Engineer: How does a binder grip a site where greasy side chains lie among charged groups and exposed backbone? The target is a SIMPL domain-containing protein from Moraxella, and the binder is an 85-residue helical minibinder.

Target sequence: MKTLSKTLLMSTLLAVSSTALAEDYNRISFNSEVKSEIANDEIRASLSKTSQASTAAAIAKELNSTINSALQIAKRYPEVTVTTGRQNTYPRYDNKSKIIGFTGSVSLDIKSQDFEKASQLIADLQSTMVMENISFGVSEKLHDSEEKRLQLEAIKRFGTEADTISQAFGASSYKIVNVNLGGSNNYYARPVMMASMKAMDAAAGIEAQNFEAGNTTLTYTANGTIELVK

Starting binder: DRDRRRRREPARQQIRLLLLVLKRKEEKDGRLNRELQEGFERFLERMYRRNRDFRDIYEAYREIRRARTLREMRRVLRRLYRRLR

Modelled complex:
Amino acid sequence: MKTLSKTLLMSTLLAVSSTALAEDYNRISFNSEVKSEIANDEIRASLSKTSQASTAAAIAKELNSTINSALQIAKRYPEVTVTTGRQNTYPRYDNKSKIIGFTGSVSLDIKSQDFEKASQLIADLQSTMVMENISFGVSEKLHDSEEKRLQLEAIKRFGTEADTISQAFGASSYKIVNVNLGGSNNYYARPVMMASMKAMDAAAGIEAQNFEAGNTTLTYTANGTIELVK
Amino acid sequence: DRDRRRRREPARQQIRLLLLVLKRKEEKDGRLNRELQEGFERFLERMYRRNRDFRDIYEAYREIRRARTLREMRRVLRRLYRRLR
């Protein structure tokens, strides 16, 4: 009785080995890429305040006062998202590595789809803060909805190319082994000319102009492997 | 040069943003202060570093540094906008 059991186990092991070798045959890997140009719908800015004093406590008082005043001003602009950034303080040294005072800074980040209100807030804040950067971008909501659309398009293109590849090799069908999906939501977004957004009259003393915020390019890739079936 | 042409419109859009902010400042109190001027200087300096072949950006940076009124700053930026066309 035990002898029959050993013979059965040996046969099962050989069958598993044969199946594994068959699965590696006729596999094709490729990728399908789709792109979309999205009109920028968001303005972004960063502002900072820098302070120098003999003590860190004096710096903290000045920076806190500046931020508190900025946040009060920002309450007039509910259409604008305002967040405080890092507050840093570090010593200043003379030529003999002796501390002679301190320098501190704090930043404020601004974003909004309301270009008018954002520009007004930025202008108000420049009475006490330095504008470090201002740019156009794509809002998170628009980015996410467009990325979802591109994902579906990349999957569809992968299927179409899989059909074409299978037919070119004379296969009767194919099976998907795996597909990896990834957006290049890191756009090194190239500003792209000629896309128009709604004009804002507040582009603002430029003769007879439509306000154009430019574009961001999103890329999405479906990368995978198919197995041809004969 | 095709690379220069590709960089012109993004630069013009950044100048439009600066002009928008400047117009809002003029509407509010109309006075140039150190923080506003420093911010515009730094912005143009960084813009020139990315576009060193655009001499007009460097000239605008220099003019902004010595501007004494918001109107002077606006005039400089409007000229730069036209020259980058």
């Amino acid at each position: 009785m035990k002898t029959l059991s050993k013979t059965l186990l040996m046969s099962t092991l050989l069958a598993v080995s044969s199946t594994a070798l068959a699965e590696d045959y006729n596999r094709i890997s490729f990728n399908s890429e789709v792109k979309s140009e999205i009109a920028n719908d968001e303005i972004r800015a960063s502002l900072s305040k820098t302070s120098q004093a003999s003590t860190a406590a004096a710096i903290a008082k000045e920076l806190n006062s500046t931020i508190n005043s900025a946040l009060q001003i920002a309450k007039r602009y509910p259409e604008v998202t305002v967040t405080t950034g890092r507050q840093n303080t570090y010593p200043r040294y003379d030529n003999k590595s002796k501390i002679i005072g301190f320098t501190g800074s704090v930043s404020l980040d601004i974003k909004s789809q309301d270009f008018e209100k954002a520009s007004q807030l930025i202008a108000d804040l420049q009475s006490t803060m330095v504008m470090e950067n201002i740019s156009f971008g794509v809002s998170e909501k628009l980015h996410d909805s467009e990325e979802k659309r591109l994902q579906l398009e990349a999957i569809k293109r992968f299927g179409t190319e899989a059909d074409t590849i299978s037919q070119a090799f004379g296969a009767s069908s194919y099976k998907i082994v795996n597909v990896n999906l990834g957006g290049s939501n890191n756009y090194y977004a190239r500003p792209v000319m000629m896309a128009s957004m709604k004009a804002m009259d507040a582009a603002a003393g430029i003769e007879a102009q439509n306000f154009e915020a430019g574009n961001t390019t999103l890329t999405y890739t479906a990368n995978g492997t198919i197995e041809l079936v004969k | 040069d095709r690379d220069r042409r590709r960089r012109r419109e993004p630069a013009r859009q950044q100048i439009r943003l600066l002009l928008l902010v400047l117009k809002r400042k003029e509407e509010k109190d109309g006075r140039l202060n150190r923080e506003l001027q420093e911010g515009f200087e730094r912005f143009l300096e960084r813009m020139y570093r990315r576009n060193r072949d655009f001499r007009d950006i460097y000239e605008a940076y220099r003019e902004i540094r010595r501007a004494r009124t918001l109107r002077e700053m606006r005039r400089v930026l409007r000229r730069l906008y036209r020259r980058l066309r």

Analyst: All structures and outcomes here are computed predictions, untested by experiment. Each design is compared with its parent, the best binder so far.

Engineer: What does R5E/P10E/E35Q do?

Analyst: Predicted binding is weaker. On binder helix 2, Gln35 keeps the glutamate's packing against target Thr128, Met129 and Val130 and adds backbone hydrogen bonds, but binder Asn33 loses its bond to target Gln126. Positions 5 and 10 make no lasting contact before or after, so the cause is unclear.

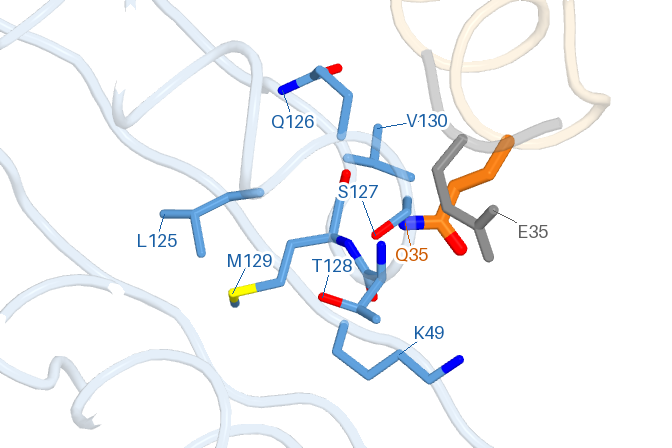
E35Q near target Thr128, Met129 and Val130, with the old side chain gray, the new one orange and target residues blue. In every panel, a dashed line is a polar contact in that particular model; the description keeps to bonds found in a majority of the models.

Engineer: And L19Y/E35R?

Analyst: A large predicted loss. Tyr19 adds a hydrogen bond to target Glu207, but Arg35 abandons the glutamate's packing for target Ser127, and the pose shifts. Its positive charge lies near target Lys49, so repulsion may contribute.

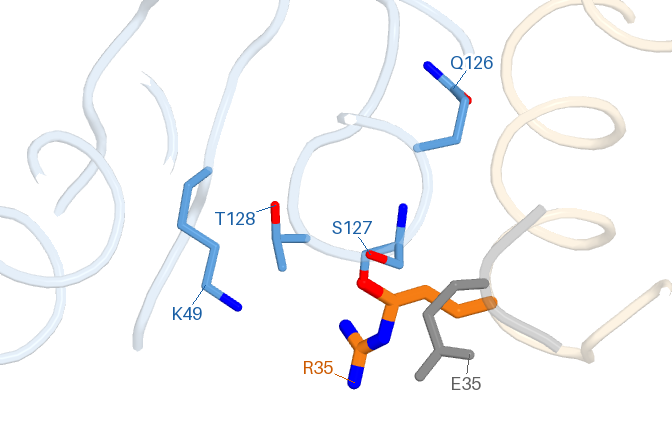
E35R near target Lys49 and Ser127, with the old binder laid onto the new pose.

Engineer: How about K23G/G39Q?

Analyst: Predicted binding is much weaker, and the binder cannot be placed reliably. In the parent, Lys23 rests on target Ala204 and Gly39 grazes target Val130 and Met131. Glycine might destabilize helix 1, or glutamine might crowd the target strand.

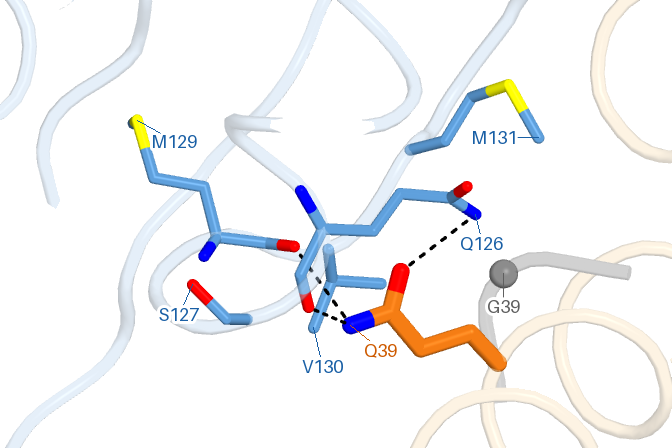
G39Q with target Val130 and Met131.

Engineer: What comes of R24Y/R42Q?

Analyst: It is expected to be a much weaker binder. Two salt bridges disappear, from Arg24 to target Glu116 and from Arg42 to target Glu132. Tyr24 still lies against the target helix, while Gln42 hardly reaches the target. Either lost charge pair could matter.

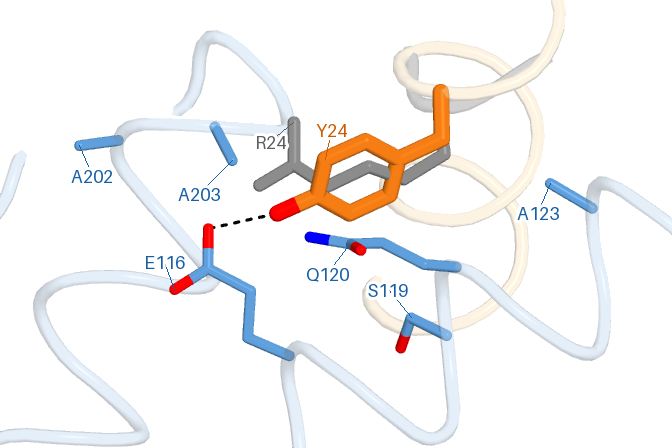
R24Y with target Glu116, Ser119 and Gln120.

Engineer: And L20H/E35W?

Analyst: This is predicted to weaken binding. His20 trades leucine's contact with target Ser119 for one with Phe211 and a hydrogen bond to Glu116, while Trp35 reaches target Lys49 and Ser127. Binder Arg24 loses its bond to Ser119, but the contacts offer no clear explanation.

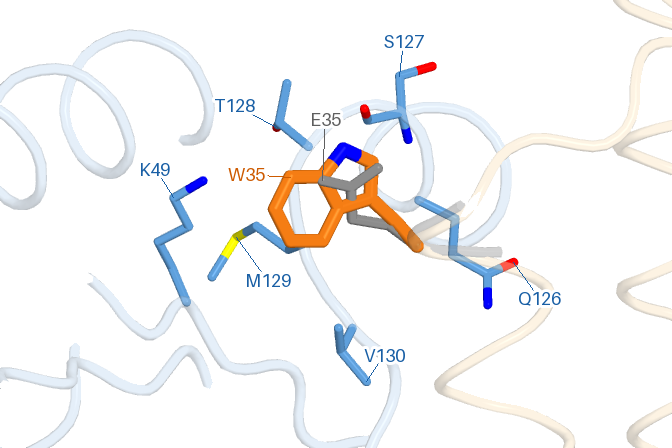
E35W with target Lys49, Ser127 and Val130.

Engineer: What about R16I/L19Y/L20Y, all on helix 1?

Analyst: Together they are predicted to be neutral. Ile16 keeps target Phe211 and exchanges Ile206 for Met200, Tyr19 stays on target Ile206, and Tyr20 gains a hydrogen bond to target Glu116. The pose shifts, and losses elsewhere may offset the gains.

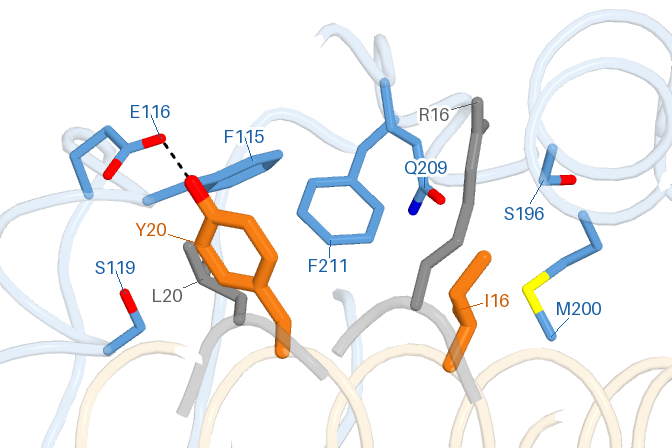
L20Y and R16I with target Glu116, Met200 and Phe211.

Engineer: How does V21Y/R24N fare?

Analyst: It is predicted to be strongly deleterious, with no trustworthy pose. The parent's Val21 sits against target Ile122, where tyrosine may be too bulky, and Asn24 cannot reproduce arginine's salt bridge to target Glu116.

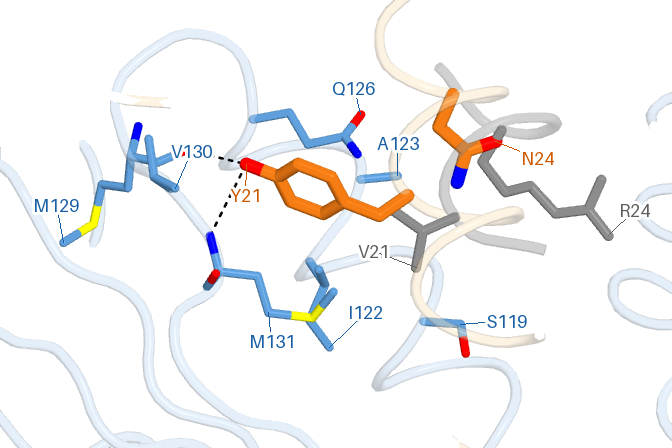
V21Y and R24N with target Ser119, Ile122 and Ala123.

Engineer: And P10D/K23N?

Analyst: A predicted loss. Asn23 keeps lysine's contact with target Ala204 and adds a backbone hydrogen bond, while Asp10 only brushes the target. Binder Lys28 and Glu38 lose some packing, though why is not evident.

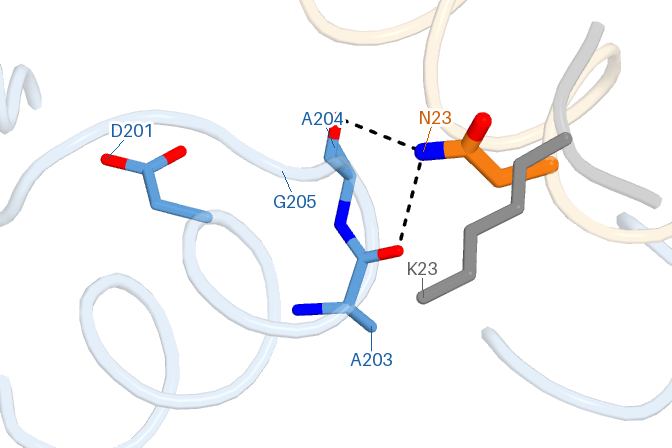
K23N with target Ala203, Ala204 and Gly205.

Engineer: What does E9R/R16M change?

Analyst: Predicted binding is about the same. Arg9 gains a contact with target Ala189, and Met16 keeps target Phe211 while swapping Ile206 for Phe136. Position 16 apparently can do without a positive charge.

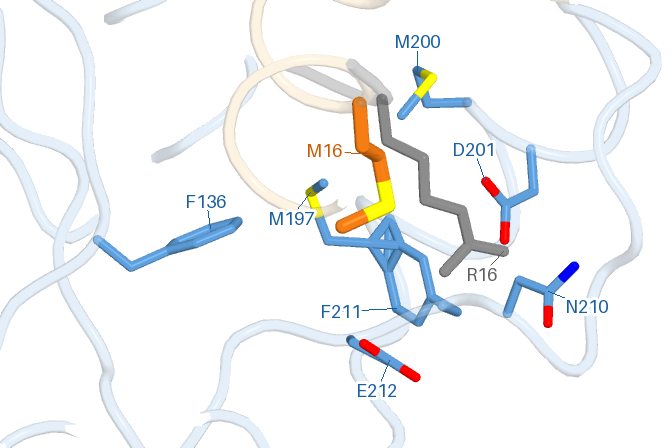
R16M with target Phe136 and Phe211.

Engineer: And L36F/R83D?

Analyst: Predicted binding is far weaker. Phe36 lies on target Gln126 as leucine does, adding a bond between backbones, and position 83 stays clear of the target. Binder Tyr81 loses target Ile206, perhaps because aspartate disturbs helix 4, but the contacts hardly explain so large a drop.

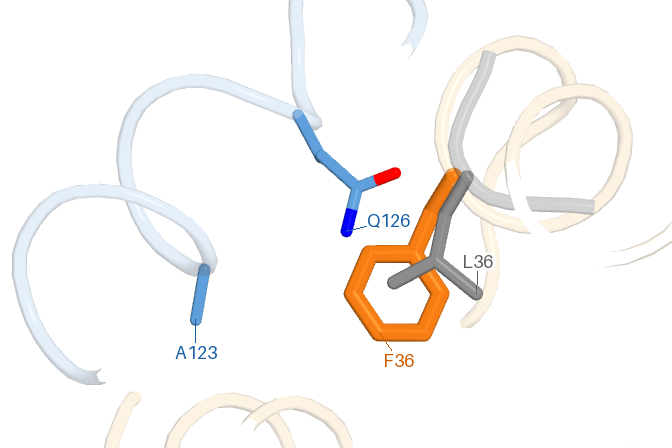
L36F with target Ala123 and Gln126.

Engineer: What about V21Q/R42M?

Analyst: It is expected to be a weaker binder. Gln21 bonds to the backbone of target Ser119 but brings a polar amide among Ile122, Met131 and Ile134, where shedding water may be costly. Met42 gives up the salt bridge to target Glu132.

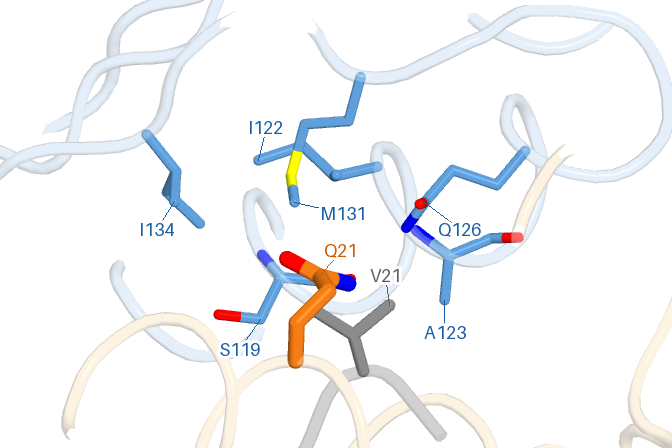
V21Q with target Ser119, Ile122, Met131 and Ile134.

Engineer: How does E35D/R78E do?

Analyst: The pair is predicted to be deleterious. The shorter Asp35 no longer covers target Thr128 through Val130, and Glu78 loses arginine's hydrogen bond to the backbone of target Gly205. The pose shifts, possibly because both holds loosen.

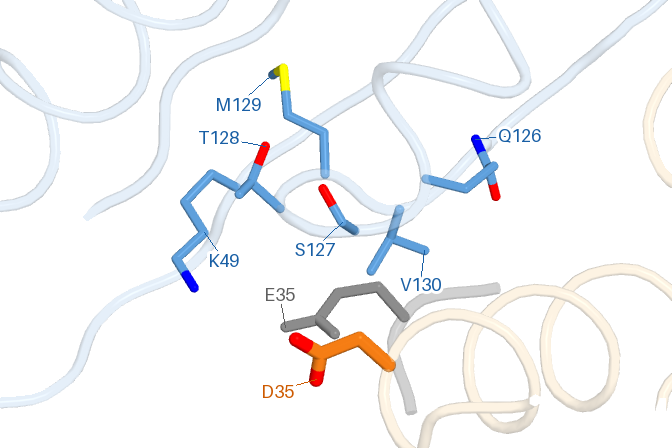
E35D with target Gln126 through Val130.

Engineer: And Q13H/L17F?

Analyst: A large predicted gain, and this becomes the parent. On helix 1, His13 keeps glutamine's bond to the backbone of target Glu212 and adds packing against Phe136, Ala189 and Glu212 through Gly214. Phe17 retains target Ile43, Ile134 and Phe136 and also reaches Ala118, Ser119, Ile122 and Phe211. Its ring probably fills this largely hydrophobic pocket better than leucine, though the two replacements cannot be credited separately.

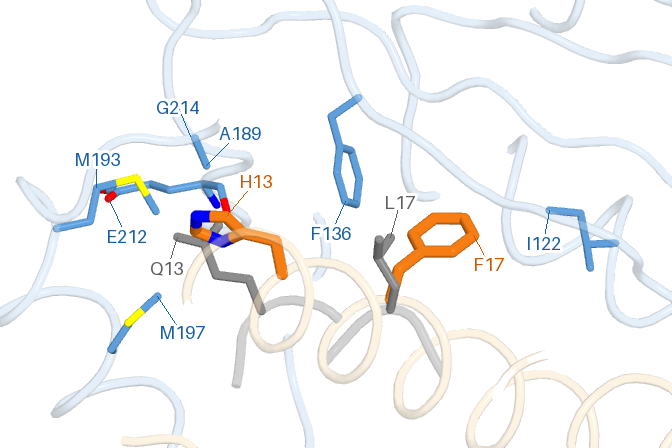
L17F and Q13H with target Ile122, Phe136, Ala189 and Glu212.

Engineer: What happens with H13Q/R16E/F17L?

Analyst: Predicted binding is weaker. Gln13 and Leu17 touch less of the target than the rings do, and Glu16 keeps target Phe211 but loses Ile206. This fits a role for the rings, although Glu16 clouds the comparison.

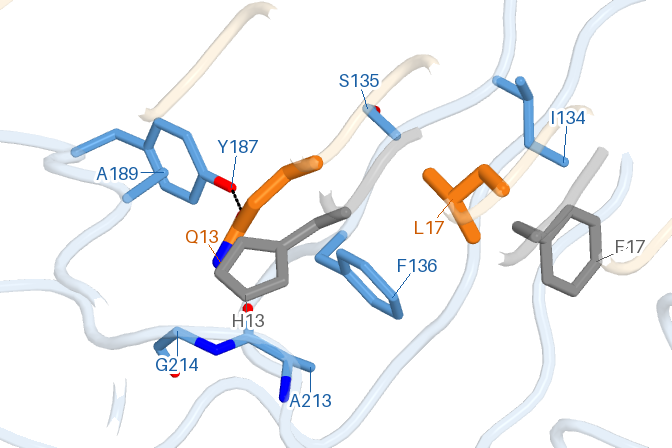
H13Q and F17L with target Ile134, Phe136 and Ala189.

Engineer: And E9D/R24V/L36K?

Analyst: These are predicted to weaken binding sharply. Asp9 stays on target Ala189. Val24 touches target Gln120 and Ala123 but forfeits the Glu116 salt bridge, and Lys36 loses leucine's hold on target Gln126. Both losses plausibly loosen the grip on that target helix.

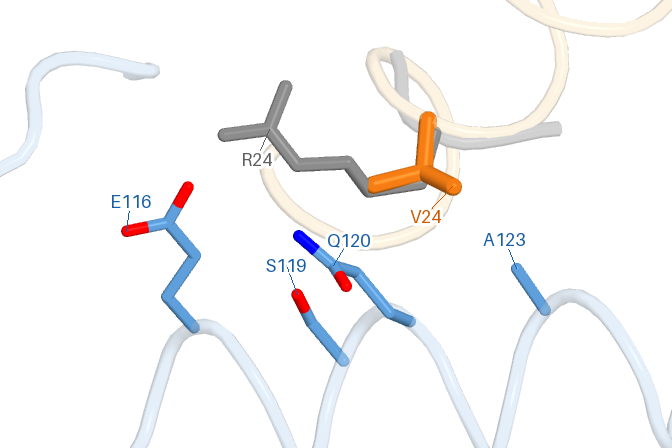
R24V with target Glu116, Gln120 and Ala123.

Engineer: What about R16A/R24Y/E35I?

Analyst: Predicted binding is stronger, making this the parent. Ala16 preserves arginine's contacts with target Ile206 and Phe211. Tyr24 exchanges the salt bridge for a hydrogen bond to target Tyr77 and lies against Gln120 and Ala123. Ile35 covers target Thr128 through Val130, a stretch that may suit a nonpolar branch. R24Y also appears in the unfavorable R24Y/R42Q design, so its companions or the parent seem to matter.

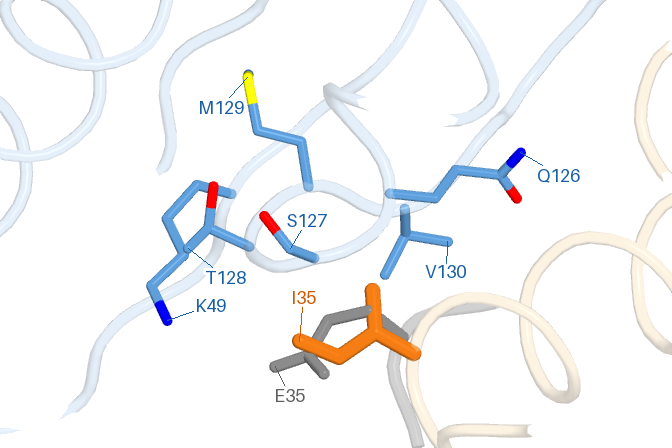
E35I with target Thr128, Met129 and Val130.

Engineer: And R5D/V21L/R42E?

Analyst: A large predicted loss, with a different pose. Leu21 meets target Ile176 instead of Ile122 and its neighbors, Glu42 pairs with target Lys175, and Asp5 makes no lasting contact. In the parent's pose Glu42 would face target Glu132, so repulsion may help drive the move.

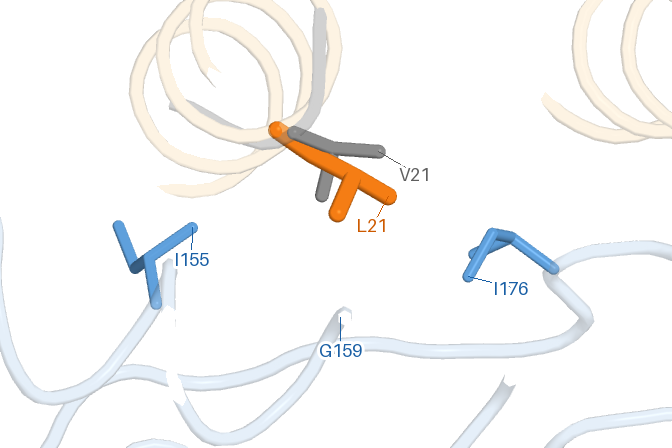
V21L near target Ile155, Gly159 and Ile176, with the old binder laid onto the new pose.

Engineer: What does F17Y/R46W do?

Analyst: It is predicted to be neutral, so the parent stays. Tyr17 remains in the pocket and bonds to the backbone of target Phe115 and Ser119, while Trp46 loses arginine's salt bridge and hydrogen bond to target Glu132. The effects may cancel, or both may be small.

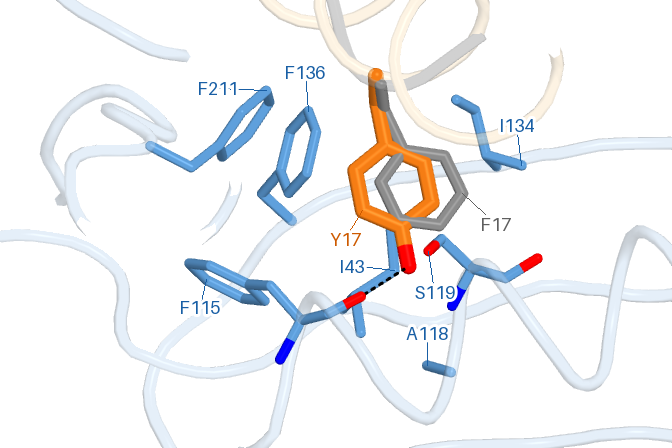
F17Y with target Ile43, Phe115, Ser119 and Phe136.

Engineer: Which design is best overall?

Analyst: The one carrying Q13H/R16A/L17F/R24Y/E35I, expected to bind far more strongly than the start, with a confidently predicted interface.

Its sequence: DRDRRRRREPARHQIAFLLLVLKYKEEKDGRLNRILQEGFERFLERMYRRNRDFRDIYEAYREIRRARTLREMRRVLRRLYRRLR

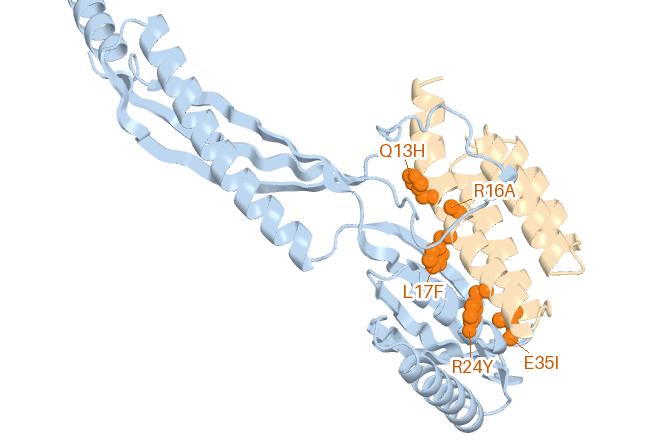
The final complex, with the target pale blue, the binder pale orange and side chains that differ from the start as orange spheres.

Engineer: So what does this target want from a binder?

Analyst: Replacements come in groups, so each preference is an inference. On binder helix 1, the predictions favor an aromatic ring at 17, in the pocket lined by target Ile43, Ile134, Phe136 and Phe211, with histidine at 13 alongside. They favor compact, nonpolar valine at 21, accept arginine or, in some settings, tyrosine at 24, and tolerate several nonpolar residues at 16. On helix 2 they favor isoleucine at 35, leucine at 36 and arginine at 42, facing target Glu132.

Designs are predicted to bind more weakly when they remove or reverse the charge at 42, enlarge 21, shorten 24, replace Lys23 or Leu36, or put arginine at 35 near target Lys49. Extra hydrogen bonds alone do not reliably bring a predicted gain. The predictions chiefly favor fuller packing with the salt bridge from binder Arg42 intact.